Side-chain changes in a minibinder against a DUF1259 protein

The target is a DUF1259 domain-containing protein from Actinomycetota.

Target sequence: MATQHTRDVELPYPYPVVLDAIARSAPTAGITVNTVDPARGMVFGVRSMSMFSWGENVTMQLGQTAPTAPTQLRITSALAFGLVDWGRNRKNVDAVLAALTAFLDQHAAAARLA

Starting binder: MTRDELKAVIEDFQAAIDADPDRYADNPEGFQEFLERRLGDGDLARAVVEAQRRLIAEVGPENAPKSLDEHIDLMYARLKELLQ

The predicted pose of the binder on its target:
């Protein structure tokens, strides 16, 4: 019985580019961004309640091995309350990743790493 | 419908989500469609969906169920009211 869903991806963009893109694109995935912590590489937000849940906590943790290396991203969506997962956590992760990659493709193409 | 039958139906839907998430995950219309097929009774299917809506709306997050059985108990109480 899973109460969360996690996705690990590597993005061919520098860390500051991905951090900005997450903060700007997460709202289009329905995430209200509450915290942007550049020092820890973390963006935290919430998805509001639906007929299936009282909401989810969505955490985006960034990392990099070197300043010009691709950005490592872990997206986790977890039930804020309750234990019955109706698939919303997976949908949240998919939506965040889709919004982020669309934003990067549209607005950050010149910064893409080889 | 009994409480245990409701539990079995919800467990079956959780399995359906796992098997076909594009169709069923976080999808009210998919839930309705599944219930109509599984129960063979459109009025009962609508009542089950409404019981879940009422559960979320009426039970605040501080009282959110801590187990599947508790979730089913809260949902079943509302289903019984809807079927009266």
């Amino acid at each position: 019985m899973a109460t969360q869903h996690t996705r690990d991806v590597e993005l061919p963009y520098p860390y500051p580019v991905v951090l900005d893109a997450i903060a700007r694109s997460a709202p289009t995935a329905g995430i209200t961004v509450n915290t942007v912590d550049p020092a820890r590489g973390m963006v935290f937000g919430v998805r509001s309640m639906s007929m299936f849940s009282w909401g989810e906590n969505v955490t985006m943790q960034l990392g990099q091995t070197a300043p010009t290396a691709p950005t490592q991203l872990r997206i986790t969506s977890a039930l804020a309350f309750g234990l019955v997962d109706w698939g919303r956590n997976r949908k949240n992760v998919d939506a965040v990743l889709a919004a982020l990659t669309a934003f990067l493709d549209q607005h950050a193409a010149a910064a893409r790493l080889a | 419908m009994t409480r245990d039958e409701l539990k079995a139906v919800i467990e079956d839907f959780q399995a359906a989500i796992d098997a076909d998430p594009d169709r069923y995950a976080d999808n009210p219309e998919g839930f309705q469609e599944f219930l109509e097929r599984r129960l063979g009774d459109g009025d009962l299917a609508r009542a089950v969906v409404e019981a879940q809506r009422r559960l979320i709306a009426e039970v605040g997050p501080e009282n959110a169920p801590k187990s599947l059985d508790e979730h089913i108990d809260l949902m079943y109480a509302r289903l019984k009211e809807l079927l009266q």

All structures and binding outcomes described here are computed predictions, not measurements.

1. L68F, in the binder's fourth helix, is predicted to improve binding. The leucine only grazes target V84, whereas phenylalanine rests against it. The larger ring probably closes a gap to this hydrophobic side chain. The variant becomes the incumbent, the design on which further changes are made.

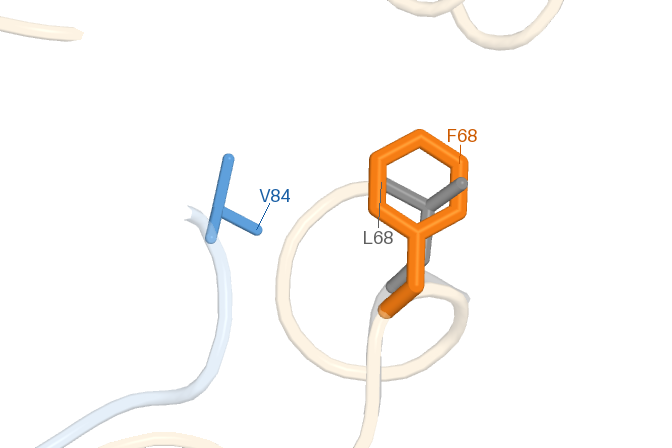
L68F beside target V84, with the old side chain in gray, the new one in orange and the target in blue. Only one of the repeated predictions is pictured each time, with dashes for its possible hydrogen bonds; the discussion ignores those that don't recur across predictions.

2. F13Y, in the first helix, leaves predicted binding about the same. Either ring lies against target W86, so the added hydroxyl seems to be tolerated without contributing anything. The incumbent keeps F13.

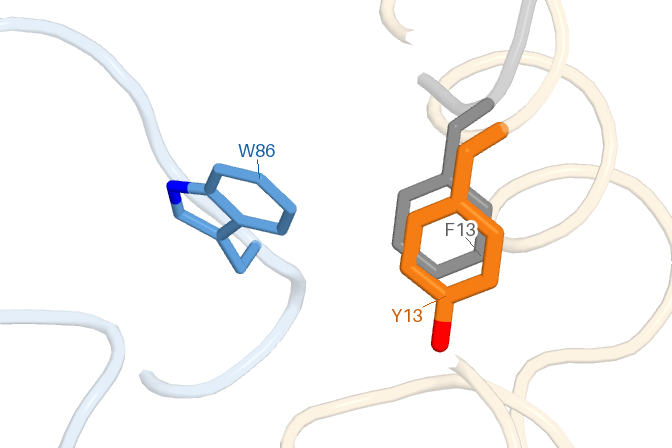
F13Y beside target W86.

3. Q14L, also in the first helix, is favored by the calculation. Glutamine contacts target M1, and leucine keeps that contact while adding target V84. Both partners are nonpolar, which plausibly makes a hydrocarbon side chain a better match than an amide. L14 joins F68 in the incumbent.

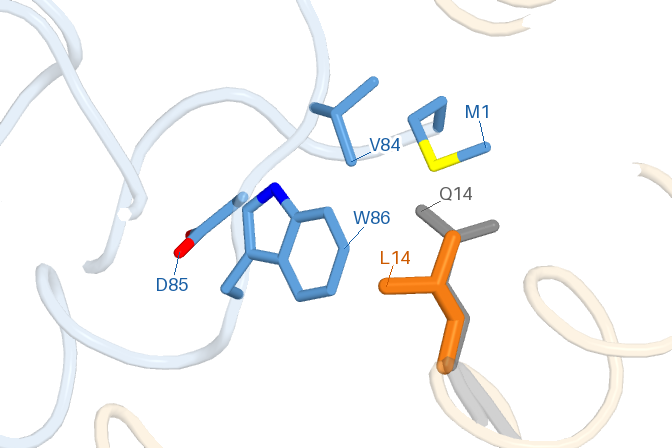
Q14L with target M1, V84, D85 and W86.

4. With P21D, in the loop after the first helix, the design is less likely to bind, by the model. Aspartate preserves proline's contact with target R90 and adds a salt bridge to it, so the contacts do not explain the decline. Proline's restraint on the loop may be worth more than the charge pair. P21 stays.

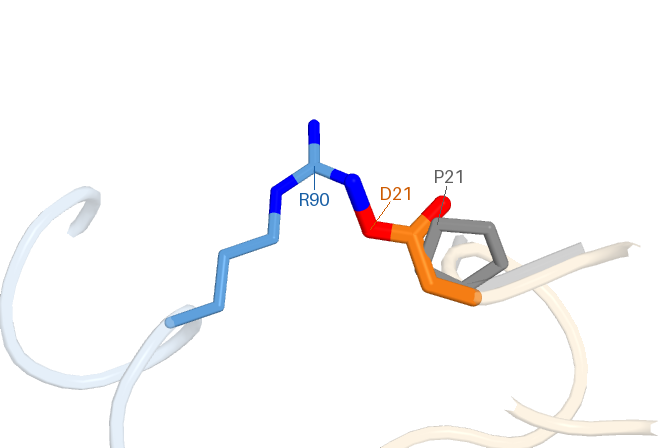
P21D beside target R90.

5. Y24R in that loop and F31L in the second helix are together predicted to impair binding severely. In the incumbent, Y24 brushes target W86, and F31 sits among target M51, F52 and W86. The variant cannot be placed reliably on the target, so there are no new contacts to read, and neither change can be blamed alone. The pair is discarded.

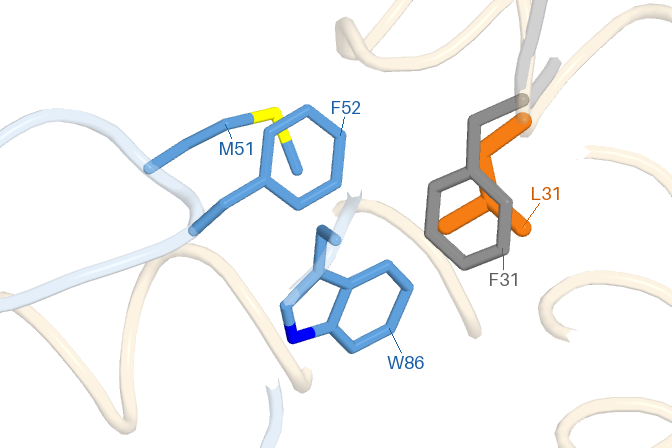
F31L with target M51, F52 and W86, the variant overlaid on the incumbent's pose.

6. F68L, which restores the starting residue in the fourth helix, is disfavored by the calculation. Phenylalanine now lies against target M1 and V84, while leucine hardly reaches either, and binder L14 also loses touch with target M1. As in the first trial, this patch appears to need the ring's reach. F68 is retained.

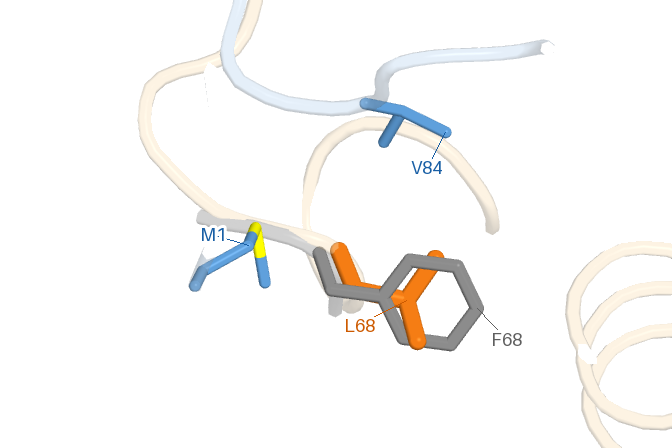
F68L with target M1 and V84.

7. Combining F13V in the first helix with A25V in the following loop makes the design far less likely to bind, by the model. V13 still meets target W86, and V25 adds target R88 to alanine's partners, G87 and K91. Other contacts appear, including a salt bridge from binder D26 to target R47. However, D26 loses its backbone hydrogen bond to target W86 and its packing against R88, and binder P28 leaves target F52. The loop may be displaced, though the two changes cannot be separated. Neither is kept.

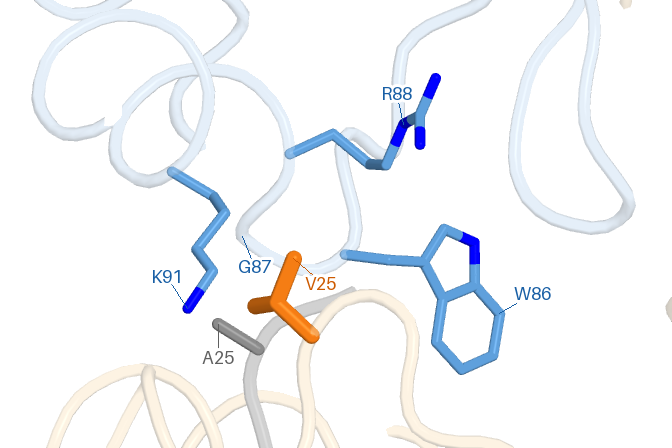
A25V with target W86, G87, R88 and K91.

8. A25L on its own is strongly disfavored by the calculation. Leucine touches target G87 and K91, as alanine does. Binder D26 gains a salt bridge to target K91 but again loses its backbone hydrogen bond to W86, and binder I56 parts from target F52. A likely reading is that bulk at position 25 pushes the two backbones apart, at a cost the salt bridge cannot repay. A25 stays.

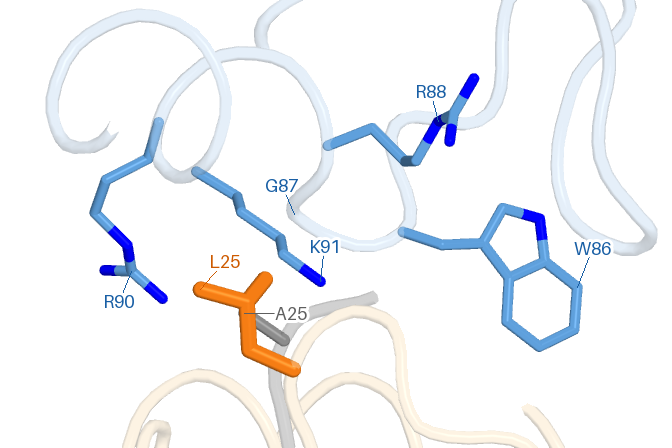
A25L with target W86, G87, R88, R90 and K91.

9. L14I together with A25G makes no appreciable difference to predicted binding. Isoleucine keeps target V84 and trades target M1 for W86. Glycine gives up alanine's packing against target G87 and K91 but forms a backbone hydrogen bond to K91. Each change may be neutral, or their effects may cancel. The incumbent stands.

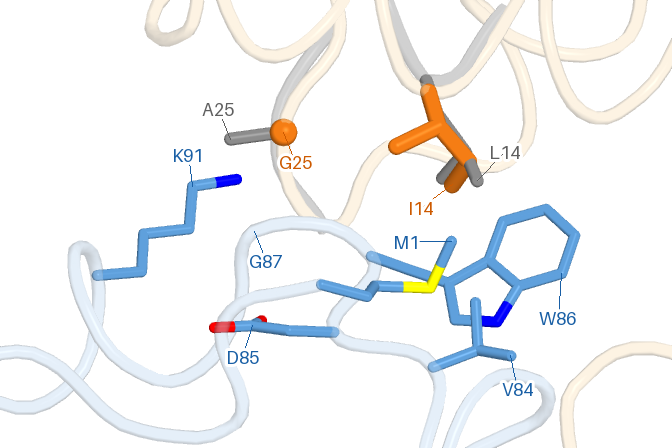
L14I and A25G with target M1, V84, W86, G87 and K91.

10. Pairing L14I with F31V is predicted to impair binding greatly. I14 has the same target partners as leucine, M1 and V84, while V31 holds target F52 and W86 but loses M51. Binder M75 gains target W86, yet binder I10 loses it, Q52 no longer lies against target M51, and binder V59 loses its hydrogen bond to target W54. Valine, short and poorly suited to helices, is the likelier cause, although it is not tested alone. Both changes are dropped.

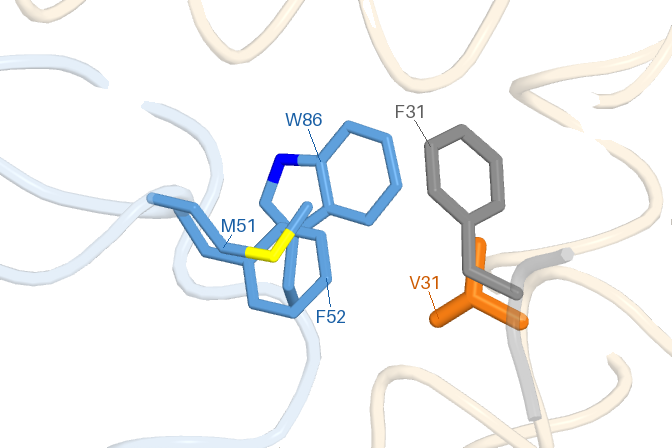
F31V with target M51, F52 and W86.

11. F31D leaves the design far less likely to bind, by the model. Phenylalanine nestles against target M51, F52 and W86, whereas the aspartate variant yields no trustworthy arrangement of the complex. Burying a charge among these hydrophobic side chains would probably strip it of water without supplying a partner. The change is rejected.

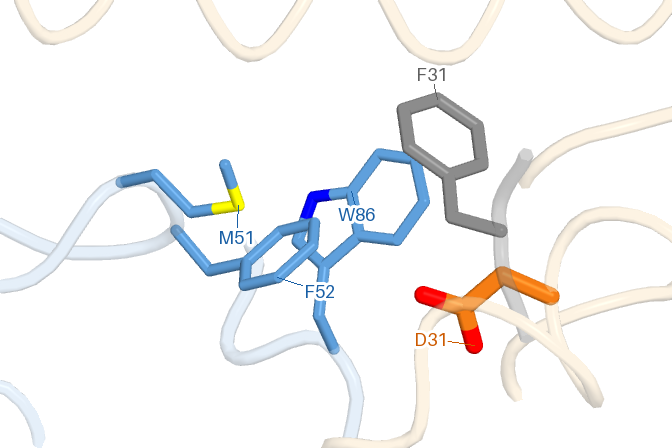
F31D with target M51, F52 and W86.

12. R53Y, in the third helix, is disfavored by the calculation. Both arginine and tyrosine lean on target M51, so the ring finds no new partner, and the contacts give no clear reason for the decline. The incumbent keeps R53.

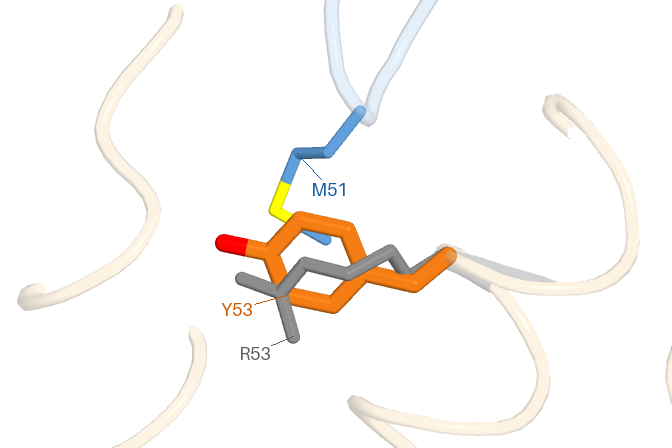
R53Y beside target M51.

13. P21Q in the first loop and H71W in the fourth helix are jointly predicted to impair binding severely. Before the changes, P21 meets target R90 and H71 meets target V84; afterward, the binder's placement is too uncertain to interpret. A looser loop, crowding by the large tryptophan, or both could be responsible. Neither change is carried forward.

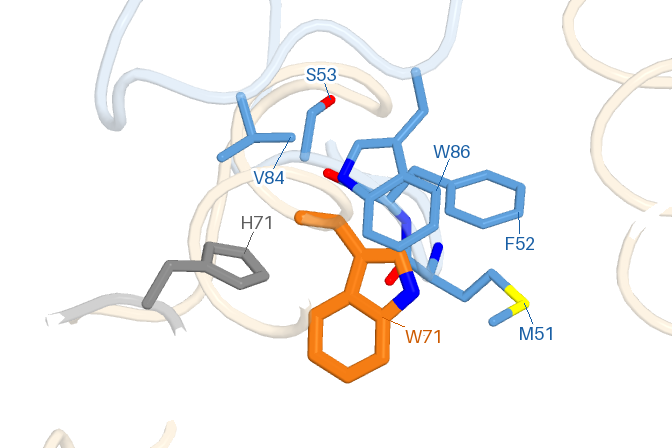
H71W with target M51, F52, S53, V84 and W86, the variant overlaid on the incumbent's pose.

14. L14M in the first helix, with I56F in the third, is strongly disfavored by the calculation. Methionine keeps target M1 but swaps V84 for W86. F56 covers the same target stretch as isoleucine, M51 through W54, yet its backbone hydrogen bond to W54 disappears. Binder D26 gains a hydrogen bond to target S50. The ring may be too bulky for this close fit, but the methionine could share the blame. L14 and I56 remain.

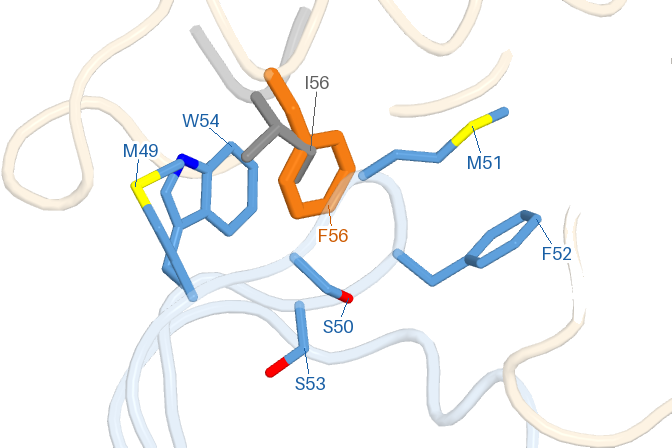
I56F with the target stretch from M49 to W54.

15. With P65Y, in the loop before the fourth helix, the design is much less likely to bind, by the model. Tyrosine retains proline's contact with target W54 and adds target G82, while binder D26 gains a salt bridge to target R47. These gains do not account for the result; perhaps the loop depends on proline for its shape. P65 is kept.

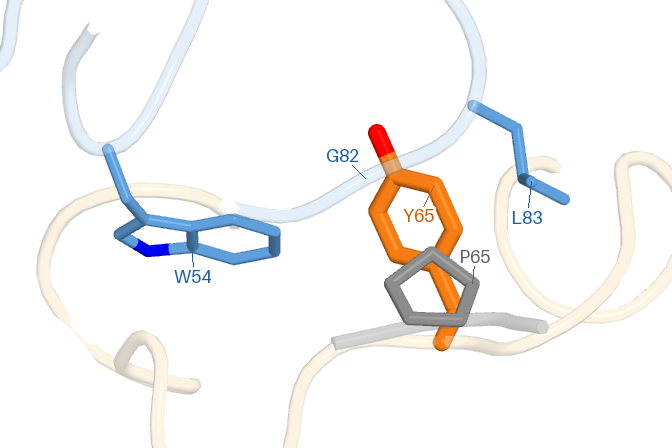
P65Y with target W54, G82 and L83.

16. A64F, in the same loop, is predicted to impair binding sharply. Phenylalanine touches target W54 and F81 just as alanine does, but binder P61 loses both, and binder F68 loses target M1. Binder L14 picks up target W86, apparently without making up the loss. The ring seems to crowd its own neighbor off the target, and A64 stays.

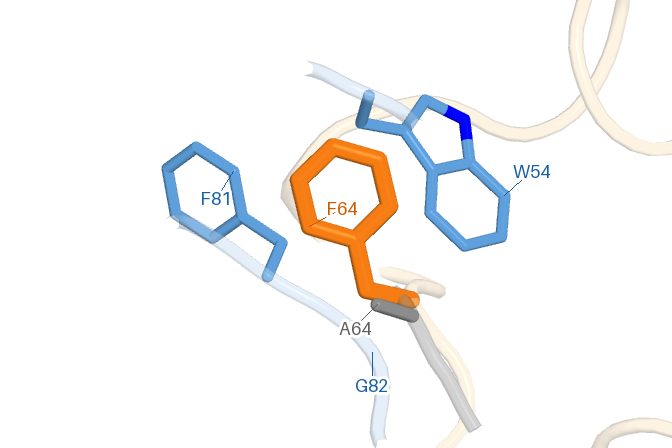
A64F with target W54, F81 and G82.

17. N27D, just before the second helix, is neither favored nor disfavored by the calculation. Asparagine and aspartate both only skim target F52, which suggests that a charge matters little at this edge of the interface. The incumbent is unchanged.

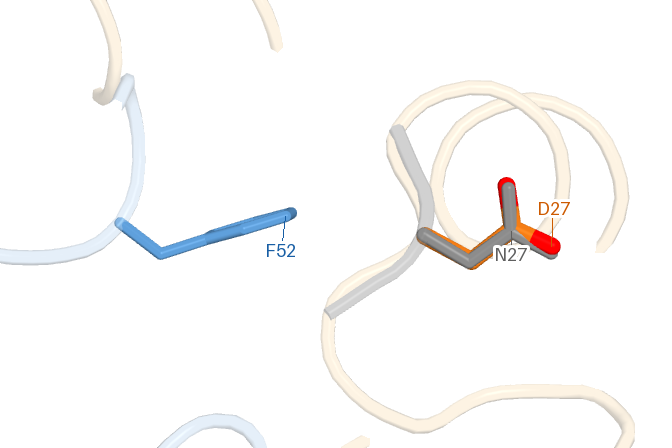
N27D beside target F52.

18. F31L and Q32L, neighbors in the second helix, are together predicted to improve binding. L31 keeps target F52 and W86 while giving up M51, and position 32 has no stable contact with the target before or after. The contacts therefore do not explain the gain. Leucine might steady the helix or the binder's own packing, but neither change can be credited alone. F31L also appears in the fifth trial, so its companion change seems to matter. This pair enters the incumbent.

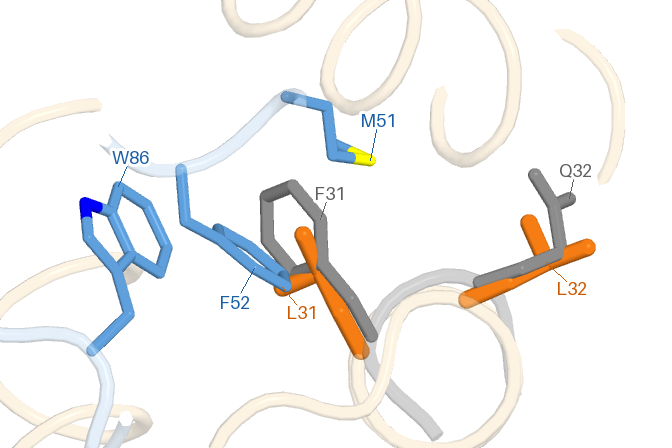
F31L and Q32L with target M51, F52 and W86.

The best design overall carries Q14L, F31L, Q32L and L68F, and by the model it is far more likely to bind than the starting binder.

Final binder: MTRDELKAVIEDFLAAIDADPDRYADNPEGLLEFLERRLGDGDLARAVVEAQRRLIAEVGPENAPKSFDEHIDLMYARLKELLQ

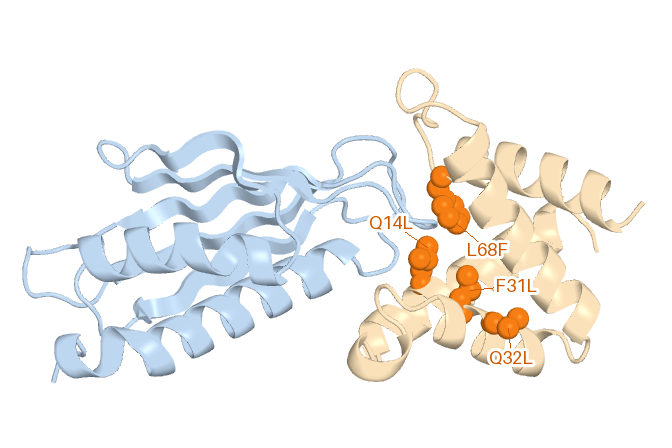
The whole final complex, with the target in pale blue, the binder in pale orange and the side chains that differ from the start as orange spheres.

The predictions favor a binder that fits hydrophobic side chains around the target's loops. Binder I10, F13, L14, I17 and L31 surround target W86, and tyrosine is tolerated at position 13. Target M1 and V84 are better served by leucine at binder position 14 and phenylalanine at 68, the two gains traceable to single changes. Position 31 appears to need a sizable nonpolar residue, either phenylalanine or leucine accompanied by L32. Binder P28, Q52, R53 and I56 cover target M51, while binder L55, I56, V59, P61, A64 and P65 enclose target W54.

The predictions also favor keeping the binder's loops close to the target, with small residues at 25 and 64, prolines at 21 and 65, and intact backbone hydrogen bonds from D26 to target W86 and from I56 and V59 to target W54. They disfavor aspartate at 31, tyrosine at 53 and bulk in those loop positions. Valine at 31 and large rings at 56 or 71 are suspect too, though seen only alongside other changes. New salt bridges rescue none of the variants that gain them, so the predictions argue against trading a snug hydrophobic fit or a backbone hydrogen bond for a charge pair.